# Tuning a minibinder against a fungal DUF1993 protein

The target, a DUF1993 domain-containing protein from Sordariales: MAPSFSVWETSFGQYIPGLQALVHILQKAETTATPELKSSLPEARLAPDMLPLKFQVQFLSNVVFKTRERLTGGKTDGLKTEGNETTLADLIVTAEKTLELAKSVTPEEVDDAADREAQIMMGKRGTITTHGRGYVFGYGIPNFYFHLSTAYAILRKEGIEIGKSDYLAPFVSPFGEPVPDAAS

The starting 68-residue binder: GSSIEDELRAEVKELLKKAEEKGAPQSIINRLKEHLELLDMANKYPWYAESIIDFVQEQAEIIKKKLQ

The two are predicted to dock like this:
Amino acid sequence: MAPSFSVWETSFGQYIPGLQALVHILQKAETTATPELKSSLPEARLAPDMLPLKFQVQFLSNVVFKTRERLTGGKTDGLKTEGNETTLADLIVTAEKTLELAKSVTPEEVDDAADREAQIMMGKRGTITTHGRGYVFGYGIPNFYFHLSTAYAILRKEGIEIGKSDYLAPFVSPFGEPVPDAAS
Amino acid sequence: GSSIEDELRAEVKELLKKAEEKGAPQSIINRLKEHLELLDMANKYPWYAESIIDFVQEQAEIIKKKLQ
């Protein structure tokens, strides 16, 4: 009777609206940018030592796939791209396929993972051993939002006309009507 | 000892060498060079390591097949 923690709601339940936001802002860039801007956007970055838009999207996608792998005990099948994205249109396809994957994950597949062992790879420093709950709250979710927010910021910096509502609307819409940006 | 990044870096360097020897398309060569740069990023910023290593491992397998 008491509410229990849902790994699905706290992971894929967040990834889905986040991916919807990502698809939306990338589509806005595709439809509103000049040809010159569209061609440069995949390589655009916030700082010289930060990853460009193409890798922000690719690694956001990897976080979603990796979360599924960790929480389902090794499932790696799915709708992946070849990973050679070079155009904005390619990045939209990556985001859309990742959204399809996220939607395909059921609570039954992942909810019992909360207390199962999970690992975070740290490269040369080895791995951090945690549990499904720790993976989601300590790594998956923060990492997902880092890449999503960075992708948003790159697009905004480059002049794509997106605002806070373009980001929040998919998160809010199941629970209420979105309020338009002040400029509209 | 040898880390996953070090082993993967050696594999990517070998693939790059093979790609250059076989006259592979410049796009393949550029991708392999970019993967080496990503592995340097994983070494410098370990919080990227899971994403980078997984991505480069998958890319190495794809490119290995293309060079056959």
């Amino acid at each position: 009777m008491a509410p229990s923690f849902s790994v699905w709601e706290t992971s894929f339940g967040q990834y889905i609206p986040g991916l919807q936001a990502l698809v939306h802002i990338l589509q806005k860039a595709e439809t509103t940018a000049t040809p010159e801007l569209k061609s440069s956007l995949p390589e655009a970055r916030l700082a010289p030592d930060m990853l460009p838009l193409k890798f922000q999207v690719q690694f956001l996608s990897n976080v979603v796939f990796k979360t599924r792998e960790r929480l389902t005990g090794g499932k790696t099948d799915g709708l992946k791209t070849e990973g050679n994205e070079t155009t904005l249109a390619d990045l939209i396809v990556t985001a859309e396929k990742t959204l399809e994957l996220a939607k395909s994950v059921t609570p039954e597949e992942v909810d019992d993972a909360a207390d199962r062992e999970a690992q975070i790879m740290m490269g040369k420093r080895g791995t951090i051993t945690t549990h499904g709950r720790g993976y989601v709250f300590g790594y998956g979710i923060p990492n997902f939002y880092f890449h999503l927010s960075t992708a948003y910021a790159i697009l905004r910096k480059e002049g794509i006309e997106i605002g806070k509502s373009d980001y929040l609307a998919p998160f809010v819409s199941p629970f209420g009507e979105p309020v338009p940006d002040a400029a509209s | 000892g040898s880390s996953i990044e070090d082993e993967l870096r050696a594999e990517v360097k070998e693939l790059l060498k093979k790609a250059e020897e076989k006259g592979a398309p410049q796009s393949i060569i550029n991708r392999l060079k970019e993967h080496l740069e990503l592995l340097d990023m994983a070494n410098k910023y370990p919080w990227y390591a899971e994403s980078i290593i997984d991505f480069v491992q998958e890319q190495a397998e794809i490119i290995k097949k293309k060079l056959q």

The site combines a hydrophobic patch (target L51, F55, F59), a basic pair (K66, R70), strand residues M121 and M122, and loops carrying K80 to N84 and K124. The binder meets it with three helices. Every structure and binding effect here comes from computation, not experiment.

Swaps are always in the binder. Each variant is built on and compared with the incumbent, the best design so far.

## The hydrophobic patch and its charged border

What would you expect from D6->N, Y48->F, I52->F and E58->Y together?

Result: Expect much weaker binding. Binder D6 and E58 lose salt bridges to target K124 and K80. F48 leaves target L51 and H147 for F146, while F52 adds L51 to its F59 contact. The extra packing apparently cannot offset the losses.

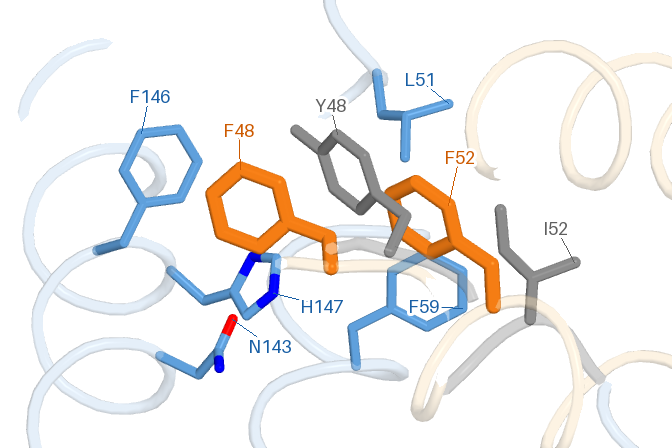
Y48->F and I52->F near target L51, F59, F146 and H147, with old side chains gray, new ones orange and target residues blue. Only one of the repeated predictions is pictured each time, with dashes for its possible hydrogen bonds; only those that persist from model to model count as bonds in the text.

Hypothetically, would E34->K with L38->A make binding worse or better?

Result: Far worse, by prediction, and no reliable pose emerges. Binder E34 pairs with target K54, and L38 covers target F55 and F59. Reversing the charge while shrinking the leucine plausibly undermines both.

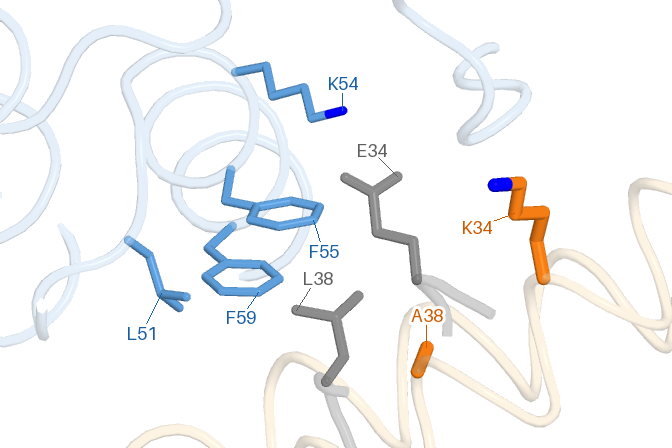
L38->A and E34->K beside target K54, F55 and F59.

Can I order E50->F with D54->Q without worrying about losing binding?

Result: No, predicted binding drops. F50 packs against target I120, Y139 and N143, and Q54 still hydrogen-bonds to target N62, but the salt bridges to R70 and K66 vanish. This basic pair seems to favor acidic partners.

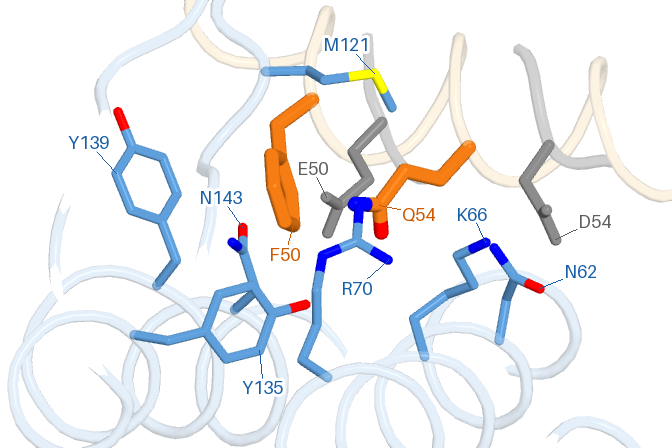
E50->F and D54->Q near target N62, K66, R70 and Y139.

Might the variant with S3->Y and L38->M bind more poorly?

Result: Yes, poorer binding is expected. M38 keeps the leucine's contacts with target F55 and F59, but binder positions 3 and 5 stop packing against target K124. That loosening may be the cost.

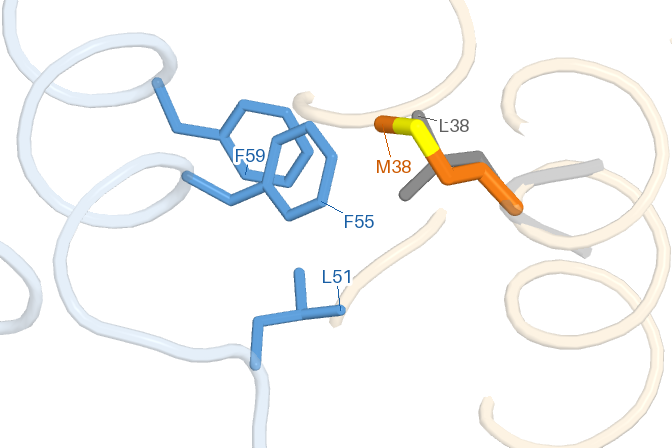
L38->M against target L51, F55 and F59.

Assume E34->W, N43->F, E50->K and F55->I are introduced. Is binding predicted to drop?

Result: Yes, it is predicted to drop steeply, and the pose becomes uncertain. The swaps remove partners for target K54, K124 and R70 and shrink a ring resting on target F55 and F59. Lysine near R70 is probably repelled, though no swap is tested alone.

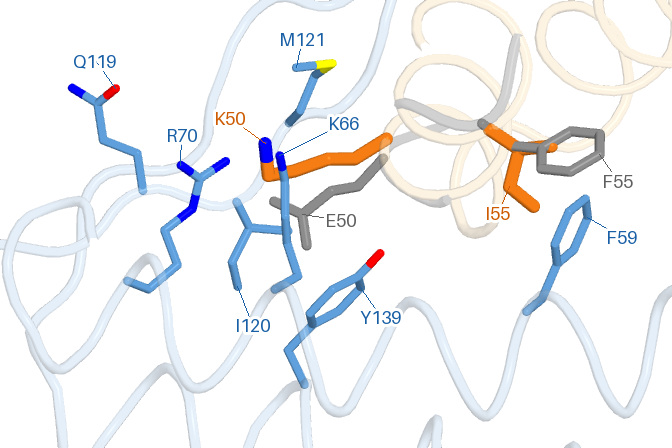
E50->K and F55->I, laid onto the incumbent's pose, near target F59, K66 and R70.

## Helix 3 around target F59 and Y139

Would E5->A, S51->N, I52->V and E58->R help or hurt the interaction?

Result: Neither, really, in the model. N51 and V52 preserve contact with target F59, and N51 keeps the hydrogen bond to N62. A5 lets go of target K124, and R58 trades the K80 salt bridge for a hydrogen bond to N62, suggesting that neither glutamate is essential. The incumbent stays.

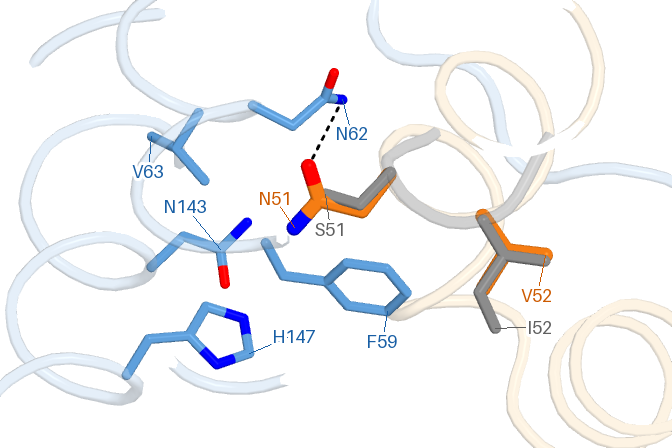
S51->N and I52->V beside target F59 and N62.

What would you expect from N43->Q, P46->Y, E50->I and D54->E?

Result: Expect weaker binding. Q43 loses the hydrogen bond to target K124, and Y46 leaves target R125. I50 packs on target I120, M122 and Y139, while E54 takes over R70 and gives up K66. One acid now serves where two did, which may matter.

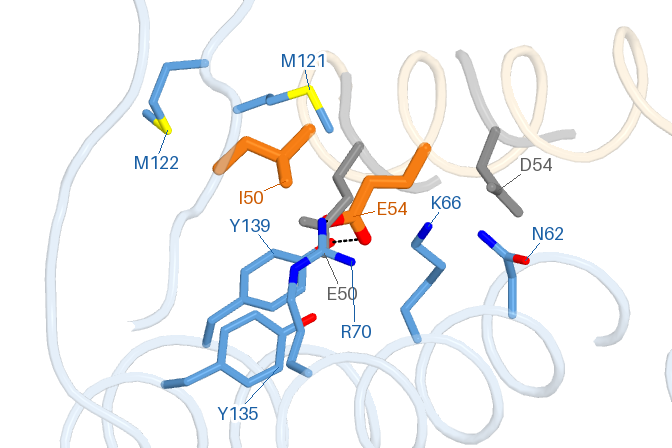
E50->I and D54->E near target K66, R70, M122 and Y139.

Hypothetically, would W47->Y, S51->P, Q59->V and I62->Q make binding worse or better?

Result: Better, as modelled, and all four swaps carry forward. Y47 retains target M122 and Y139 but not I128. P51 packs against target F59 and N62, and may suit this early turn of helix 3. V59 stays on target G83, while Q62 supplies the hydrogen bond to the E82 backbone that Q59 gives up. The credit cannot be divided.

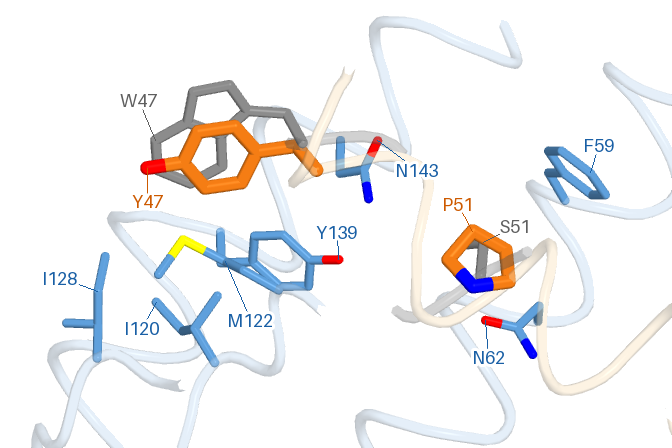
W47->Y and S51->P near target F59, N62, M122 and Y139.

Can I order E34->D, P51->I, I52->Q and I53->A without risking binding?

Result: No, predicted binding falls sharply. D34 keeps its bridge to target K54, and Q52 adds hydrogen bonds to target F59, N62 and H147. However, I51 loses N62, A53 makes no lasting contact, and the pose shifts, breaking contacts with target K124 and R125. Polar glutamine may sit badly in the hydrophobic patch.

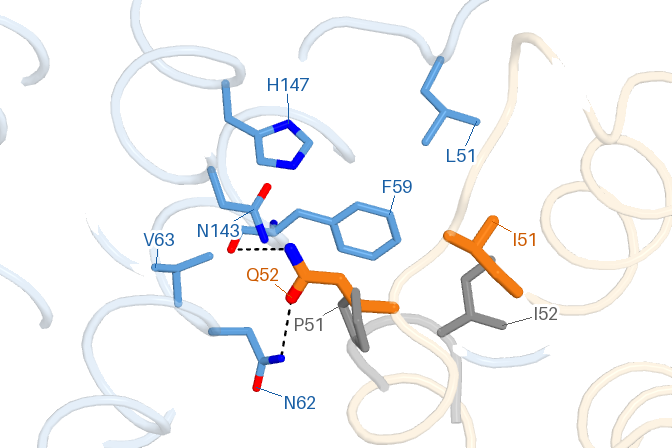
I52->Q and P51->I near target F59, N62 and H147.

Might the variant with E5->Q and Y47->L bind more poorly?

Result: Yes, much poorer binding is expected. Both residues keep their partners, Q5 at target G123 and K124 and L47 at target M122 and Y139, though binder N43 loses its hydrogen bonds. Position 47 may need a ring, but the contacts explain little of the drop.

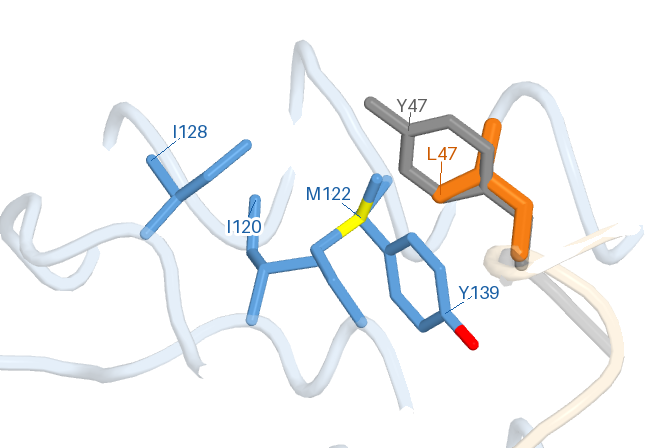
Y47->L beside target M122 and Y139.

## The K124 loop and its neighbors

Assume E5->L, N43->D, Y47->W and Y48->L are introduced. Is binding predicted to drop?

Result: Yes, it is predicted to drop. L5 and D43 only graze target K124, where their predecessors form hydrogen bonds. W47 keeps the same partners, but L48 holds target L51 and loses F59, probably covering the patch less well.

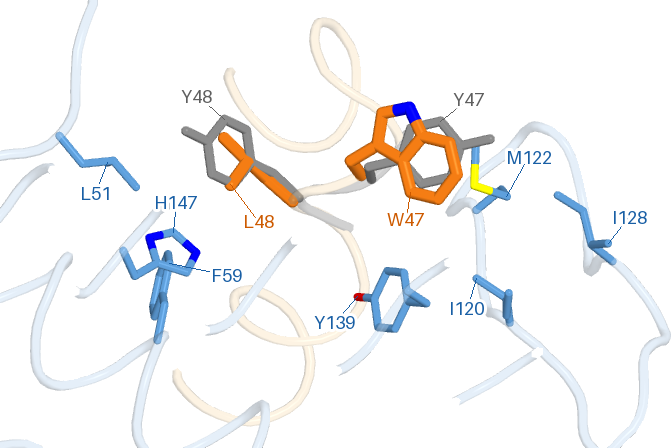
Y47->W and Y48->L near target L51, F59, M122 and Y139.

Would M41->H with N43->D help or hurt?

Result: Help, the model predicts, and both swaps join the incumbent. H41 packs on target L51 as methionine does. D43 replaces hydrogen bonds to target K124 and R125 with a salt bridge to K124. Charge pairing is a plausible cause, yet the previous variant's D43 forms no such bridge, so its surroundings seem to matter.

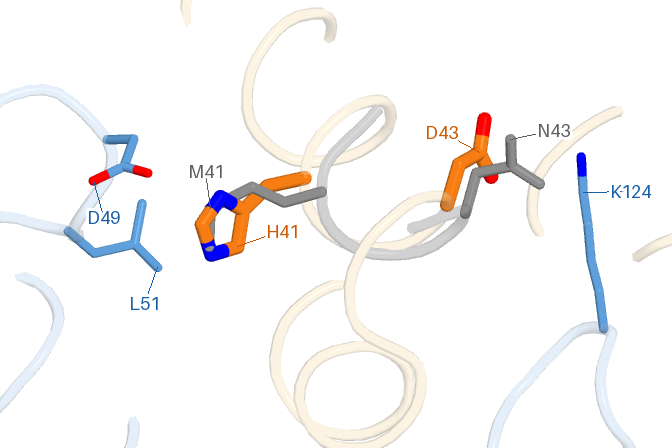
N43->D and M41->H near target D49, L51 and K124.

What would you expect from E5->A, D6->E, E50->R and F55->M?

Result: Expect far weaker binding, with no dependable pose. Arginine replaces the acid paired with target R70, inviting repulsion. The swaps also alter two partners of target K124 and remove the ring lying on target F55 and F59.

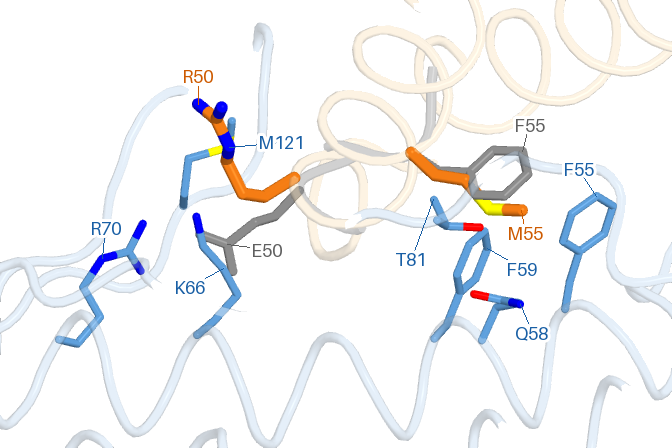
E50->R and F55->M, laid onto the incumbent's pose, near target F55, F59, K66 and R70.

Hypothetically, would E5->Y with E50->Q make binding worse or better?

Result: Far worse, by prediction. Q50 keeps the packing on target K66 and M121, but the R70 salt bridge becomes a hydrogen bond. Y5 loses its hydrogen bond to the target K124 backbone. Since an earlier variant tolerates losing that bond, the missing charge at 50 is the likelier cause.

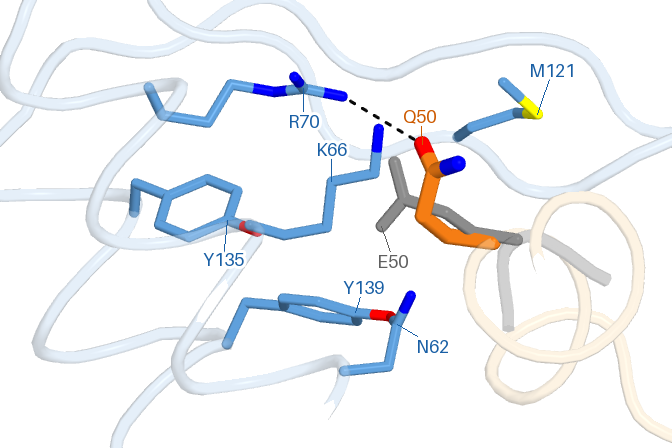
E50->Q near target K66, R70 and M121.

Can I order D6->E with A49->L without risking binding?

Result: No, predicted binding drops heavily. E6 keeps its charge but loses the bridge to target K124. L49 packs on target M122 and G123, which alanine only brushes, and binder Y48 and E50 lose F59 and M121 respectively. The larger leucine may crowd its neighbors.

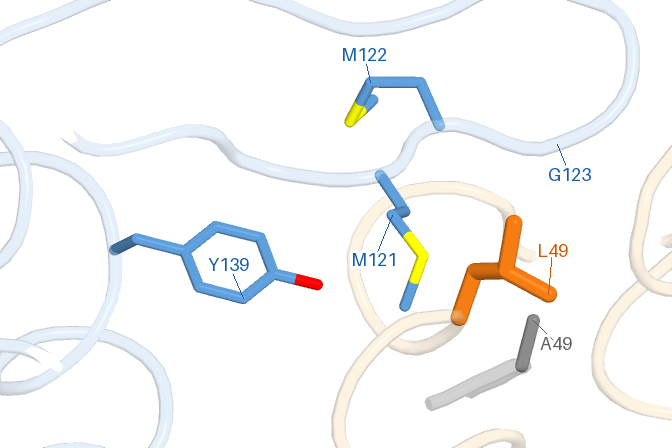
A49->L against target M121, M122 and G123.

## Along helix 3, from target H147 to the K80 loop

Might the variant with Y47->W and Y48->W bind more poorly?

Result: Yes, far poorer binding is expected. W47 retains target M122 and Y139, whereas W48 abandons target L51, F59 and H147 for F146. The larger ring probably cannot fit where tyrosine sits.

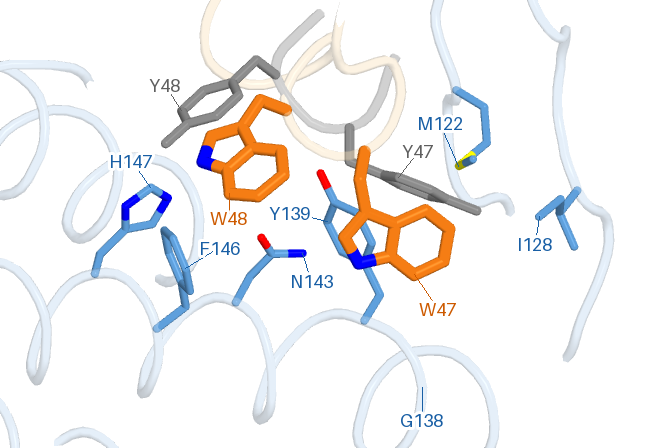
Y48->W and Y47->W near target M122, Y139, F146 and H147.

Assume E5->Q, Y48->I, D54->N and V59->N are introduced. Is binding predicted to drop?

Result: Yes, a large drop is predicted. Q5 and N59 keep their contacts, but I48 leaves target L51 and F59 and only skims H147. N54 still hydrogen-bonds to target N62 but cannot form the K66 salt bridge. Either loss could contribute.

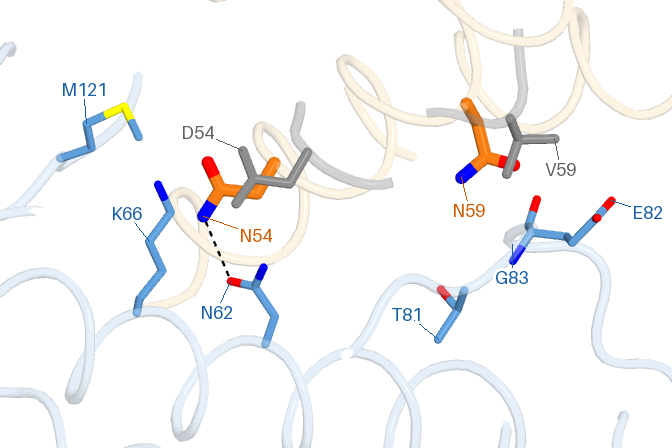
D54->N and V59->N near target N62, K66 and G83.

Would H41->F with E58->K help or hurt?

Result: Neither, really, as modelled, so the incumbent stays. F41 packs on target L51 like histidine, and K58 hydrogen-bonds to target T81 in place of packing on K80 and T81. Both positions appear tolerant.

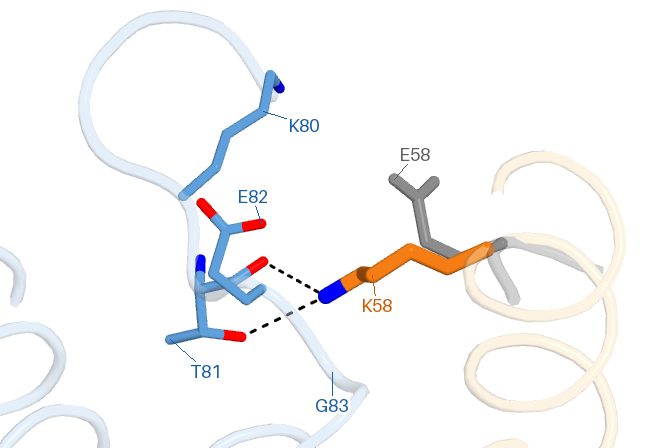
E58->K beside target K80, T81 and E82.

## What this target wants

The best design carries M41->H, N43->D, W47->Y, S51->P, Q59->V and I62->Q. It has a confidently modelled interface and is predicted to bind far better than the start.

Its sequence: GSSIEDELRAEVKELLKKAEEKGAPQSIINRLKEHLELLDHADKYPYYAEPIIDFVQEVAEQIKKKLQ

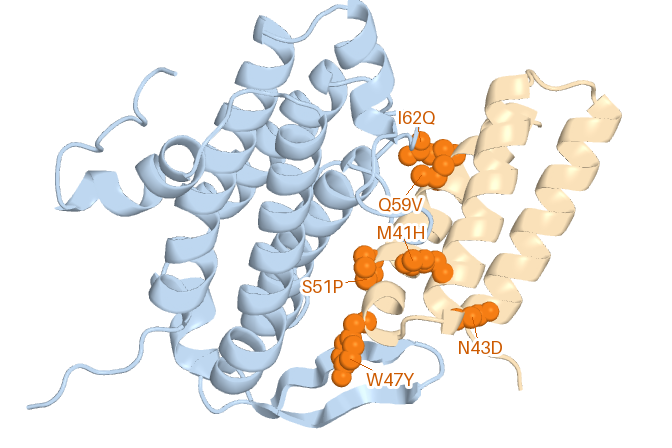
The final complex, with the target pale blue, the binder pale orange and side chains that differ from the start as orange spheres.

The predictions favor a hydrophobic center ringed by acids, although combined swaps leave each position's role an inference. Binder L38, Y48, P51, I52 and F55 cover target L51, F55 and F59. Tyrosine seems to fit position 48 best, since variants with F, L, W or I all fare worse. Position 47 favors a ring against target M122 and Y139, and Q62 offers a hydrogen bond to the backbone of the target's K80 loop.

Around that center, the predictions favor binder E50 for target R70, D54 for K66, E34 for K54, and D6 and D43 for K124. Every variant replacing E50 or D6 scores as a weaker binder. Positions 41 and 58 allow more freedom. Avoid neutralizing or reversing the paired acids, and be wary of extra bulk at 48 or 49 and a polar side chain at 52.